# A minibinder against a YjgH family protein

The target is a YjgH family protein from leotiomyceta, possibly a single domain of it, and the binder has 90 residues. All structures and binding effects described here are computed, not measured.

Target sequence: MSTTGINPSRTKIRYTTGNPYEQRYGYDRAIRKGSFIFVSGTTAIDKTTGVLQAPGNAYDQAGFAMRECISAVEALDGKKEDICRIRIFVAGGACQKHDNTEAIGKQFRENFVTSLKDADVGIAATMIVVGEGGFVDPEMLVEVEVDAIVL

Starting design: GSDKDYEYFYSVAKVKDKDGNEKILAVSIIKIDDKVTLRAYLGPVDKSAPNFKIEKREYDYPKEEALKAMKDPKALAEIEKKTAKLFLSS

Modelled complex:
């Protein structure tokens, strides 16, 4: 019974990828602590190459970003249906196309609403347009972060 | 409408430089209406290095060749070979 000299283990589990921004800015793709998974703001960077995908198209960039968030939750032993919170940041300013917000919203519904069983549907969501220079690369049109709870 | 059509194609390959070192070549083909841009990226396999750097080249590309590459893996492979030769010989 006694394990004298053994302290409780750290509960924070880190997930990192080949995305070069993680090392450049000193953050992880996602963190799990107990039942909670937090995924950092994620863009359409291909983690295998560091290349931004789908320049000029917000729908495709949102798809890449959202799927990468889901992949990060899965890498920390969560599931897509464990995602309870999403925040979506949309590029604003002179480069914003008229219908980017609608296109990004469509990707959101496809990934987190229409693709789930009724019992699994449910997510708190925020979408905000950010000002000029809000993203680290001017060709980034959308950034997504999610929180998940795994019971 | 049809004037704003977007098509995107992306491929990744490992290539070797003159010294035999492995590199990652990524090619993006971006078609907006009738205009096609090819972007080529060459970077190291190890992206965690403190001096990680991706070299990028971008240029207008013939539409018919791009459309063929989007549909035919052999045509895409020819673009990758030509692009790798350009990067690794300069």

The binder lays a four-stranded sheet against a target loop running from D46 to N57. On its first strand, Y6 and Y8 hydrogen-bond to the loop's backbone, and Y10 to target D46 and T49. Binder R39 forms a salt bridge with target E139, while a binder loop carrying K47, S48 and F52 reaches target G18, P20 and Q23. Each trial alters the working design, the best so far, and is compared with it.

## Trial 1: Y6R, A26R

Binder Y6 packs against target A54, P55 and N57 and hydrogen-bonds to the P55 backbone. Binder A26, on the second strand, grazes target T49 and V51. With arginine at both positions, predicted affinity falls steeply, and the changes are dropped. No reliable pose emerges. Losing the ring or crowding a long, charged side chain into alanine's place could each be responsible.

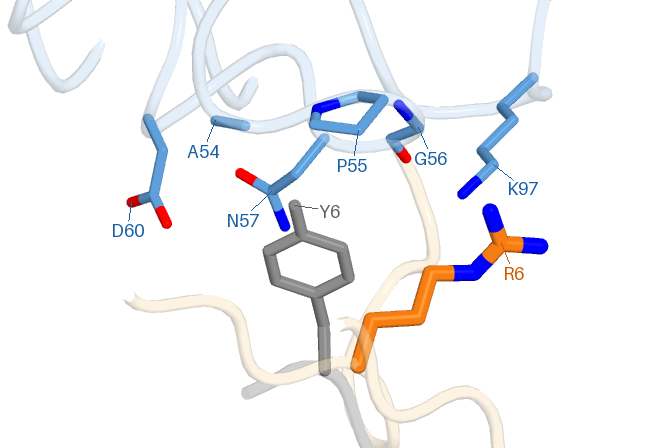
Y6R laid onto the earlier pose near target A54, P55 and N57, with the old side chain gray, the new one orange and target residues blue. Here and below, any dashes link polar atoms that lie close in one sampled model; only those that persist from model to model count as bonds in the text.

## Trial 2: K47P

In the binder loop, K47 rests on target G18, T48 and T49 and hydrogen-bonds to the T48 backbone. Proline has a positive predicted effect and enters the working design. It keeps the packing without that bond. Binder S48 gains packing and a backbone hydrogen bond with target G18, while binder I54 leaves target G50. Proline restricts its own backbone and probably holds the loop in a shape that fits.

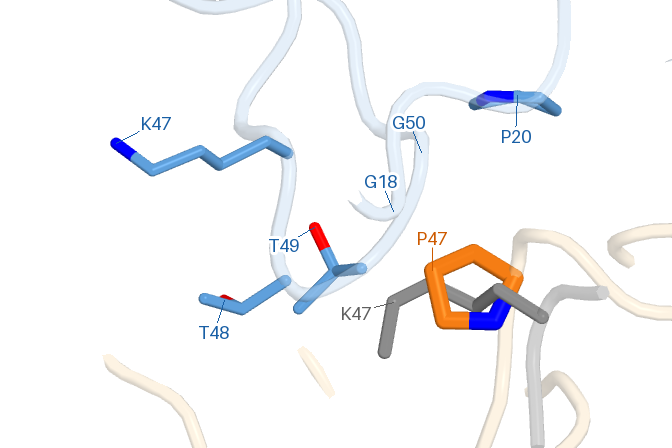
K47P beside target G18, T48 and T49.

## Trial 3: Y8F, R39Y, F52S, I54R

Binder Y8 lies on target Q53, A54, P55 and F64, bonding to the A54 backbone. Binder R39 contacts target P55 and E139, F52 sits on target P20, and I54 skims target T49 and V51. The predicted effect is strongly negative, so the set is discarded. The complex cannot be placed with confidence, perhaps because a hydroxyl, a salt-bridging group and a packing ring disappear together.

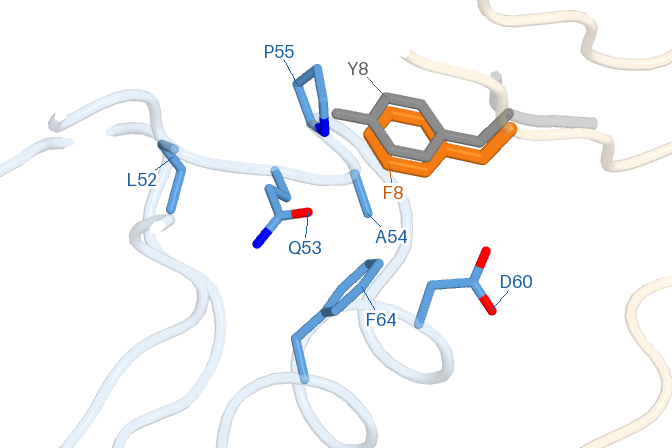
Y8F laid onto the earlier pose, with target Q53, A54, P55 and F64.

## Trial 4: P47K, A49D, N51D, E55D

Binder P47 packs on target G18, T48 and T49, whereas binder A49, N51 and E55 make no lasting contact. Predicted affinity falls, and the working design stands. Lysine recovers its bond to target T48 and binder I54 returns to target G50, but binder S48 loses its hold on G18. This mirrors trial 2 and suggests that losing proline matters, although the aspartates, which stay off the target, may contribute.

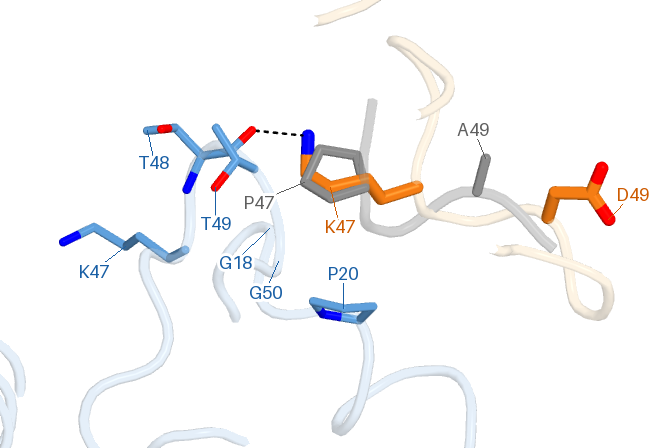
P47K and A49D, with target G18, T48 and T49.

## Trial 5: D3L

Near the binder's N-terminus, D3 only brushes target N57. Predicted affinity holds roughly level with leucine, which is not adopted. The new side chain finds no steady partner, so its hydrophobic surface apparently goes unused.

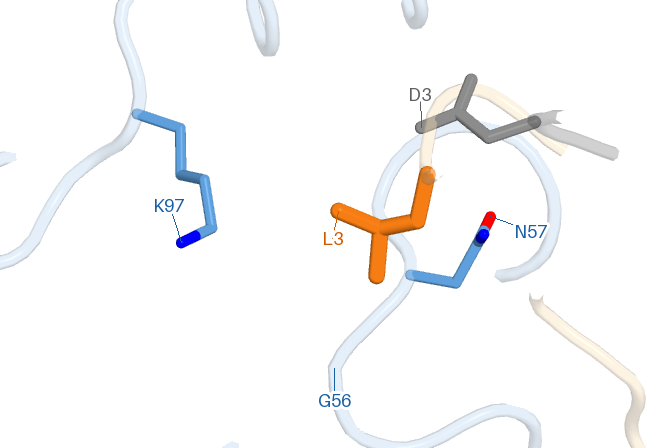
D3L near target G56, N57 and K97.

## Trial 6: V45T

Binder V45, a loop residue, makes glancing contact with target T48. The predicted effect is neutral, and valine stays. Threonine has a similar branched shape and touches T48 just as lightly, with no hydrogen bond to the target from its hydroxyl.

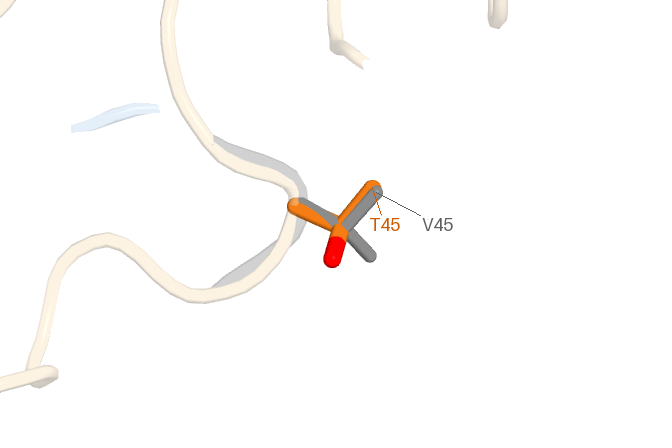
V45T, with no target residue close enough to draw.

## Trial 7: S2V, D3N, F52Q, I54P

Binder S2 lightly touches target Y59 and D60, and D3 grazes target N57. Binder F52 packs on target P20, while I54 skims target T49 and V51. Together the changes lower predicted affinity and are set aside. None of the new residues holds a contact. Likely costs are the lost ring on P20 and a proline in the fourth strand, where it cannot donate a backbone hydrogen bond.

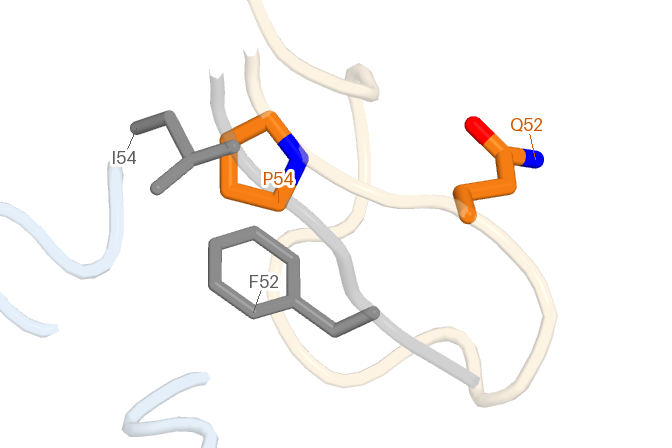
F52Q and I54P, with the old binder laid onto the new pose and no target residue within drawing range.

## Trial 8: A49V, I54M

Binder A49 has no steady target partner, and I54 only just reaches target T49 and V51. Predicted affinity rises, and both changes are carried forward. M54 packs on target G50 and V51, while V49 stays out of contact and binder S48 loses its backbone bond to target G18. Methionine's longer, flexible chain plausibly fills the gap better, though the pair is not tested separately.

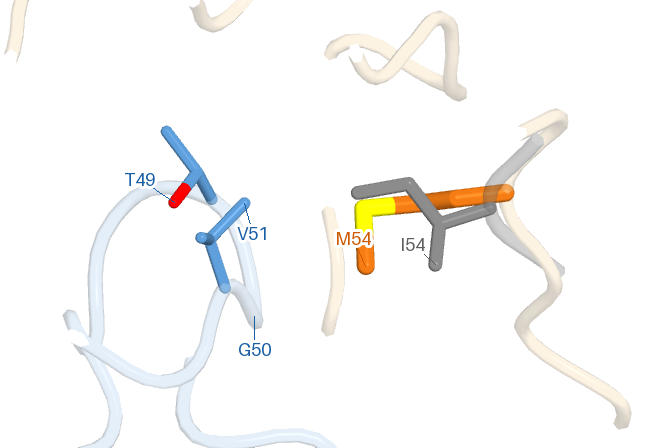
I54M beside target T49, G50 and V51.

## Trial 9: S2G

Binder S2 now has no stable contact with the target. Glycine leaves predicted affinity essentially unchanged, so serine is retained. G2 makes no contact either, suggesting that this small side chain contributes little.

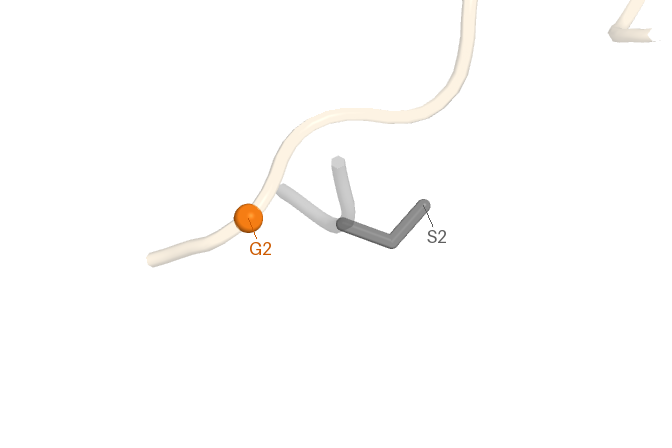
S2G, with the old binder laid onto the new pose and no target residue near enough to show.

## Trial 10: Y41D, S48E, F52V, K56R

Binder Y41 packs on target V51, S48 on target G18, and F52 on target P20 and G50. Binder K56 is at the edge of contact with target E139. The predicted effect is negative, and none of the changes is kept.

The pose shifts. R56 forms a salt bridge with E139 and D41 still meets V51, while binder Y8 gains target F64 and binder N51 gains P20. However, E48 and V52 merely brush target Q23 and R24, respectively, and binder P47 loses its packing. The gains seem insufficient to pay for displacing the loop.

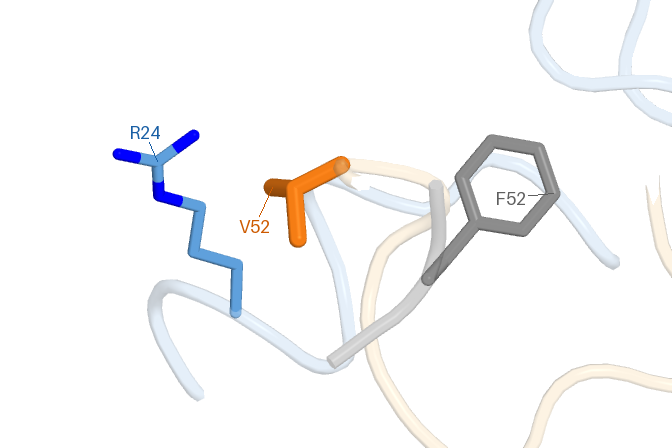
F52V near target R24, with the old binder laid onto the new pose.

## Trial 11: R39F, F52S

Binder R39 leans on target P55 and pairs with target E139, and binder F52 covers target P20 and G50. Predicted affinity drops sharply, leaving the working design as it is. No dependable pose is found. Phenylalanine cannot form the salt bridge, and serine offers little packing surface. Trial 3 also removes both R39 and F52, so their separate contributions remain unknown.

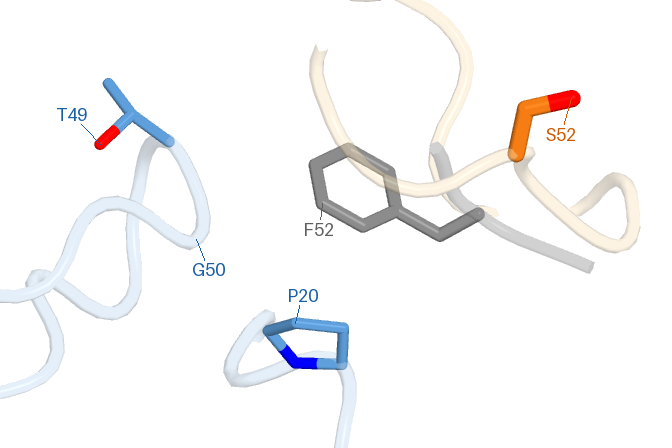
F52S laid onto the earlier pose, with target P20, T49 and G50.

## Trial 12: S11T, P47K, M54P, E55D

Binder P47 rests on target G18, T48 and T49, and M54 on target G50 and V51. Binder S11 and E55 have no steady partners. A large fall in predicted affinity rules out the set.

Lysine again bonds to the target T48 backbone, but P54 only grazes target T49 and G50. Binder S48 leaves G18 and F52 leaves G50, although binder A26 and F52 gain packing on T49. Removing the loop proline and putting one into a strand probably both hurt.

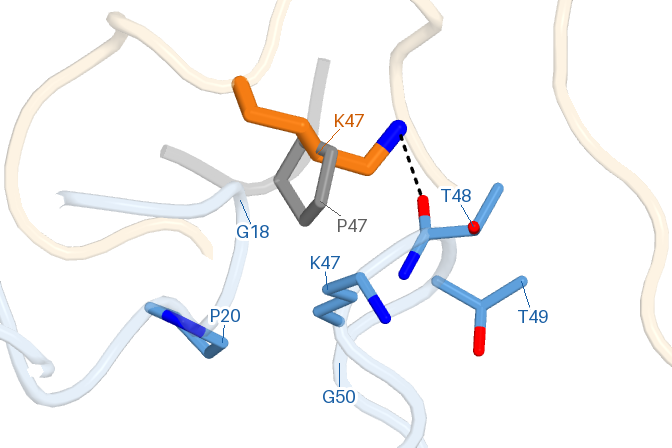
P47K among target G18, T48 and T49.

## Trial 13: K4P

Binder K4 lies just before the first strand, with no persistent target contact. The predicted effect is negative, and lysine remains. P4 makes no contact either. Binder S2 gains packing on target Y59, while binder F52 loses target G50 and M54 loses target V51. A backbone constraint may subtly reseat the binder, but the contacts do not show how.

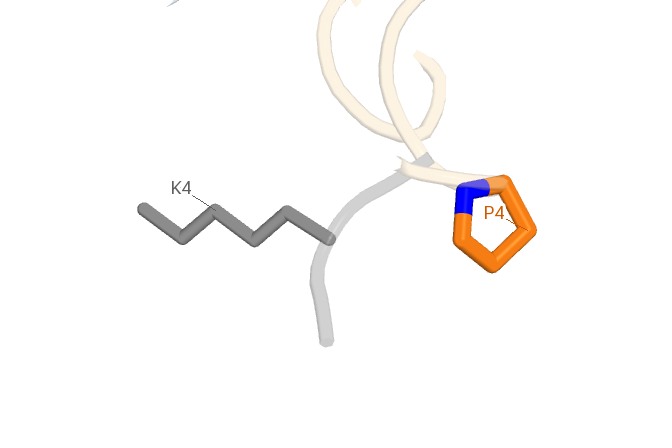
K4P, with the old binder laid onto the new pose and no target residue in range.

## Trial 14: P50R

Binder P50, in the loop, lightly touches target Q23. Arginine makes little difference to predicted affinity and is not taken up. It meets Q23 just as faintly, so this position seems to need neither rigidity nor charge.

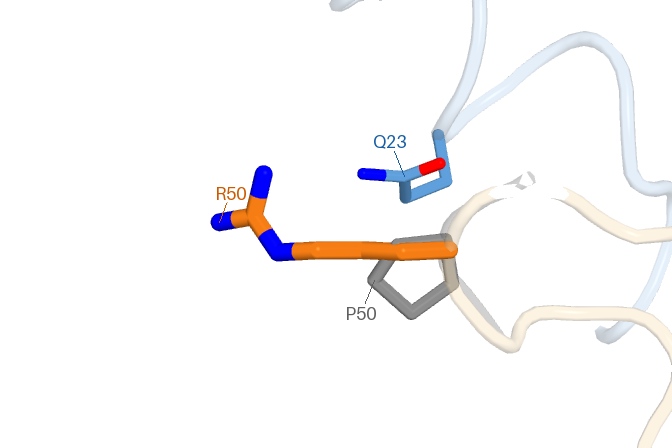
P50R near target Q23.

## Trial 15: Y6T, Y10N, Y41L, S48Y

Binder Y6 packs on target A54 and N57 and bonds to the P55 backbone. Y10 hydrogen-bonds to target D46 and T49 and packs on D46, V51 and Q53. Binder Y41 contacts target V51, and S48 target G18. Predicted affinity falls a long way, and the variant is dropped. Its pose is uncertain. Smaller side chains probably cannot match the tyrosines' reach and surface, and Y48 may also crowd the loop.

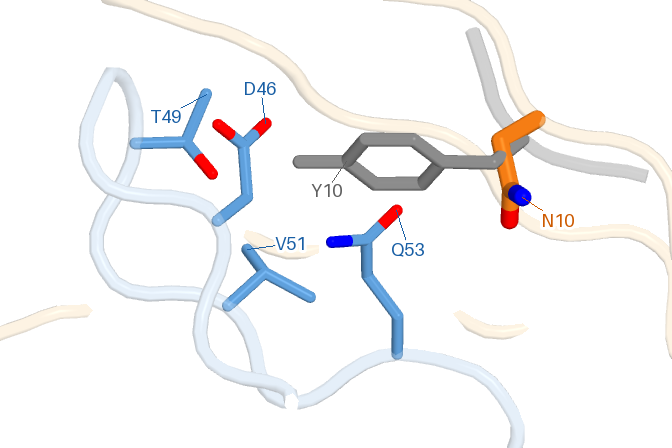
Y10N laid onto the earlier pose, with target D46, T49, V51 and Q53.

## Trial 16: S28Q, G43T, P73K, I79L

On the binder's second strand, S28 just reaches target V51. Binder G43, on the third strand, and P73 and I79, in a helix, make no steady contact. The predicted effect is positive, and all four changes join the working design.

Q28 hydrogen-bonds to the backbone of target L52 and packs on target P55. T43 brushes target T49 and V51, binder Y8 gains packing on target F64, and the helix positions stay out of contact. Glutamine's longer polar reach is the likeliest explanation, but no variant isolates it.

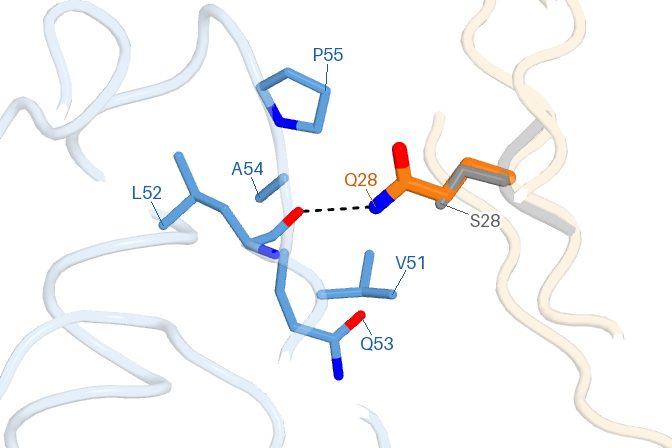
S28Q beside target V51, L52 and P55.

## Trial 17: Y6L, Y10N, P47S, P50L

Binder Y6 now bonds to the backbone of target A54 and P55, and Y10 to target D46 and T49. Binder P47 packs on target G18, T48 and T49, while P50 grazes target Q23. The variant is far lower in predicted affinity and is not retained. No trustworthy pose results. As in trial 15, losing both tyrosines is a likely cause, here perhaps compounded by a looser loop.

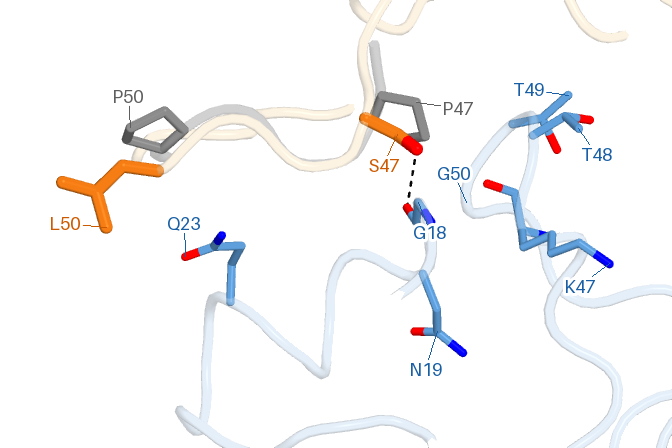
P47S and P50L, with target G18, Q23, T48 and T49.

## Trial 18: P47E

Binder P47 sits against target G18, T48 and T49. Glutamate alone has a strongly negative predicted effect, so proline stays. E47 holds no target contact and binder S48 loses G18, although binder Q28 gains packing on target V51. Flexibility is unlikely to be the whole reason, since lysine packs here. A carboxylate probably suits this patch poorly, and it cannot donate lysine's hydrogen bond to the backbone.

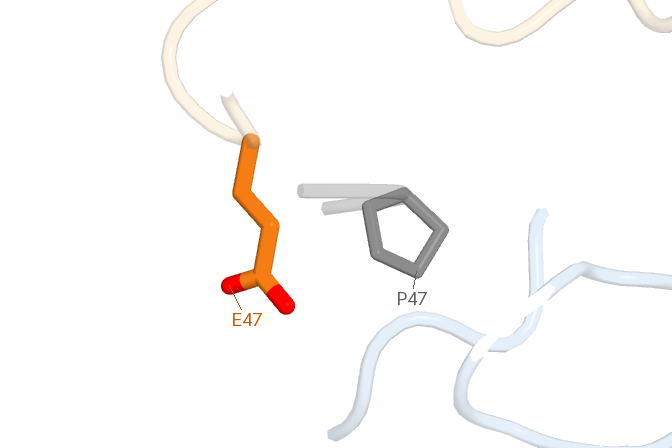
P47E, with the old binder laid onto the new pose and no target residue close enough to appear.

## The final design and what the target wants

The best design comes from trial 16 and carries S28Q, G43T, K47P, A49V, I54M, P73K and I79L. Its predicted affinity is far above that of the start, and its interface is modelled with confidence.

Final design: GSDKDYEYFYSVAKVKDKDGNEKILAVQIIKIDDKVTLRAYLTPVDPSVPNFKMEKREYDYPKEEALKAMKDKKALAELEKKTAKLFLSS

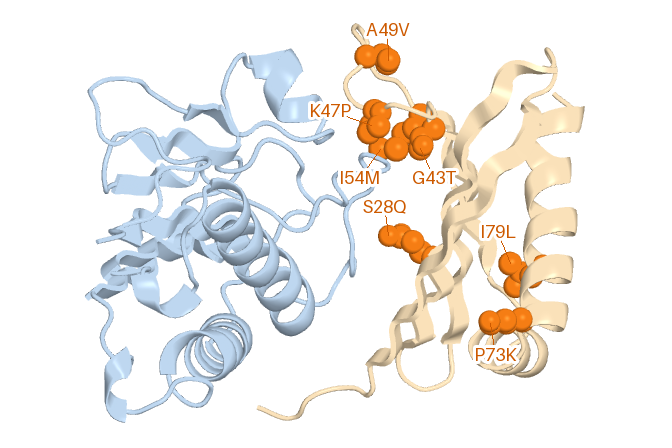
The final complex, with the target pale blue, the binder pale orange and side chains that differ from the start as orange spheres.

The predictions favor tyrosines at binder positions 6, 8 and 10, combining ring packing with hydrogen bonds along the target's D46 to N57 loop. Beside them, they favor glutamine at 28 to reach the target L52 backbone and arginine at 39 to pair with target E139. Nonpolar packing completes the interface: binder I30 on target P55, Y41 and M54 on target V51, and F52 on target P20. These preferences rest on contacts and grouped changes. The most direct evidence is at binder position 47, where proline is preferred against target G18, T48 and T49, with the small S48 alongside.

The predictions argue against glutamate at binder position 47 and proline at 4, and less directly against proline at 54, replacing the tyrosines, or removing R39 and F52 together. Binder positions 2, 3, 45 and 50 tolerate the single changes tried without gain, although D3 ends up near the like charge of target D99. A new hydrogen bond or salt bridge appears to help only when the surrounding packing survives.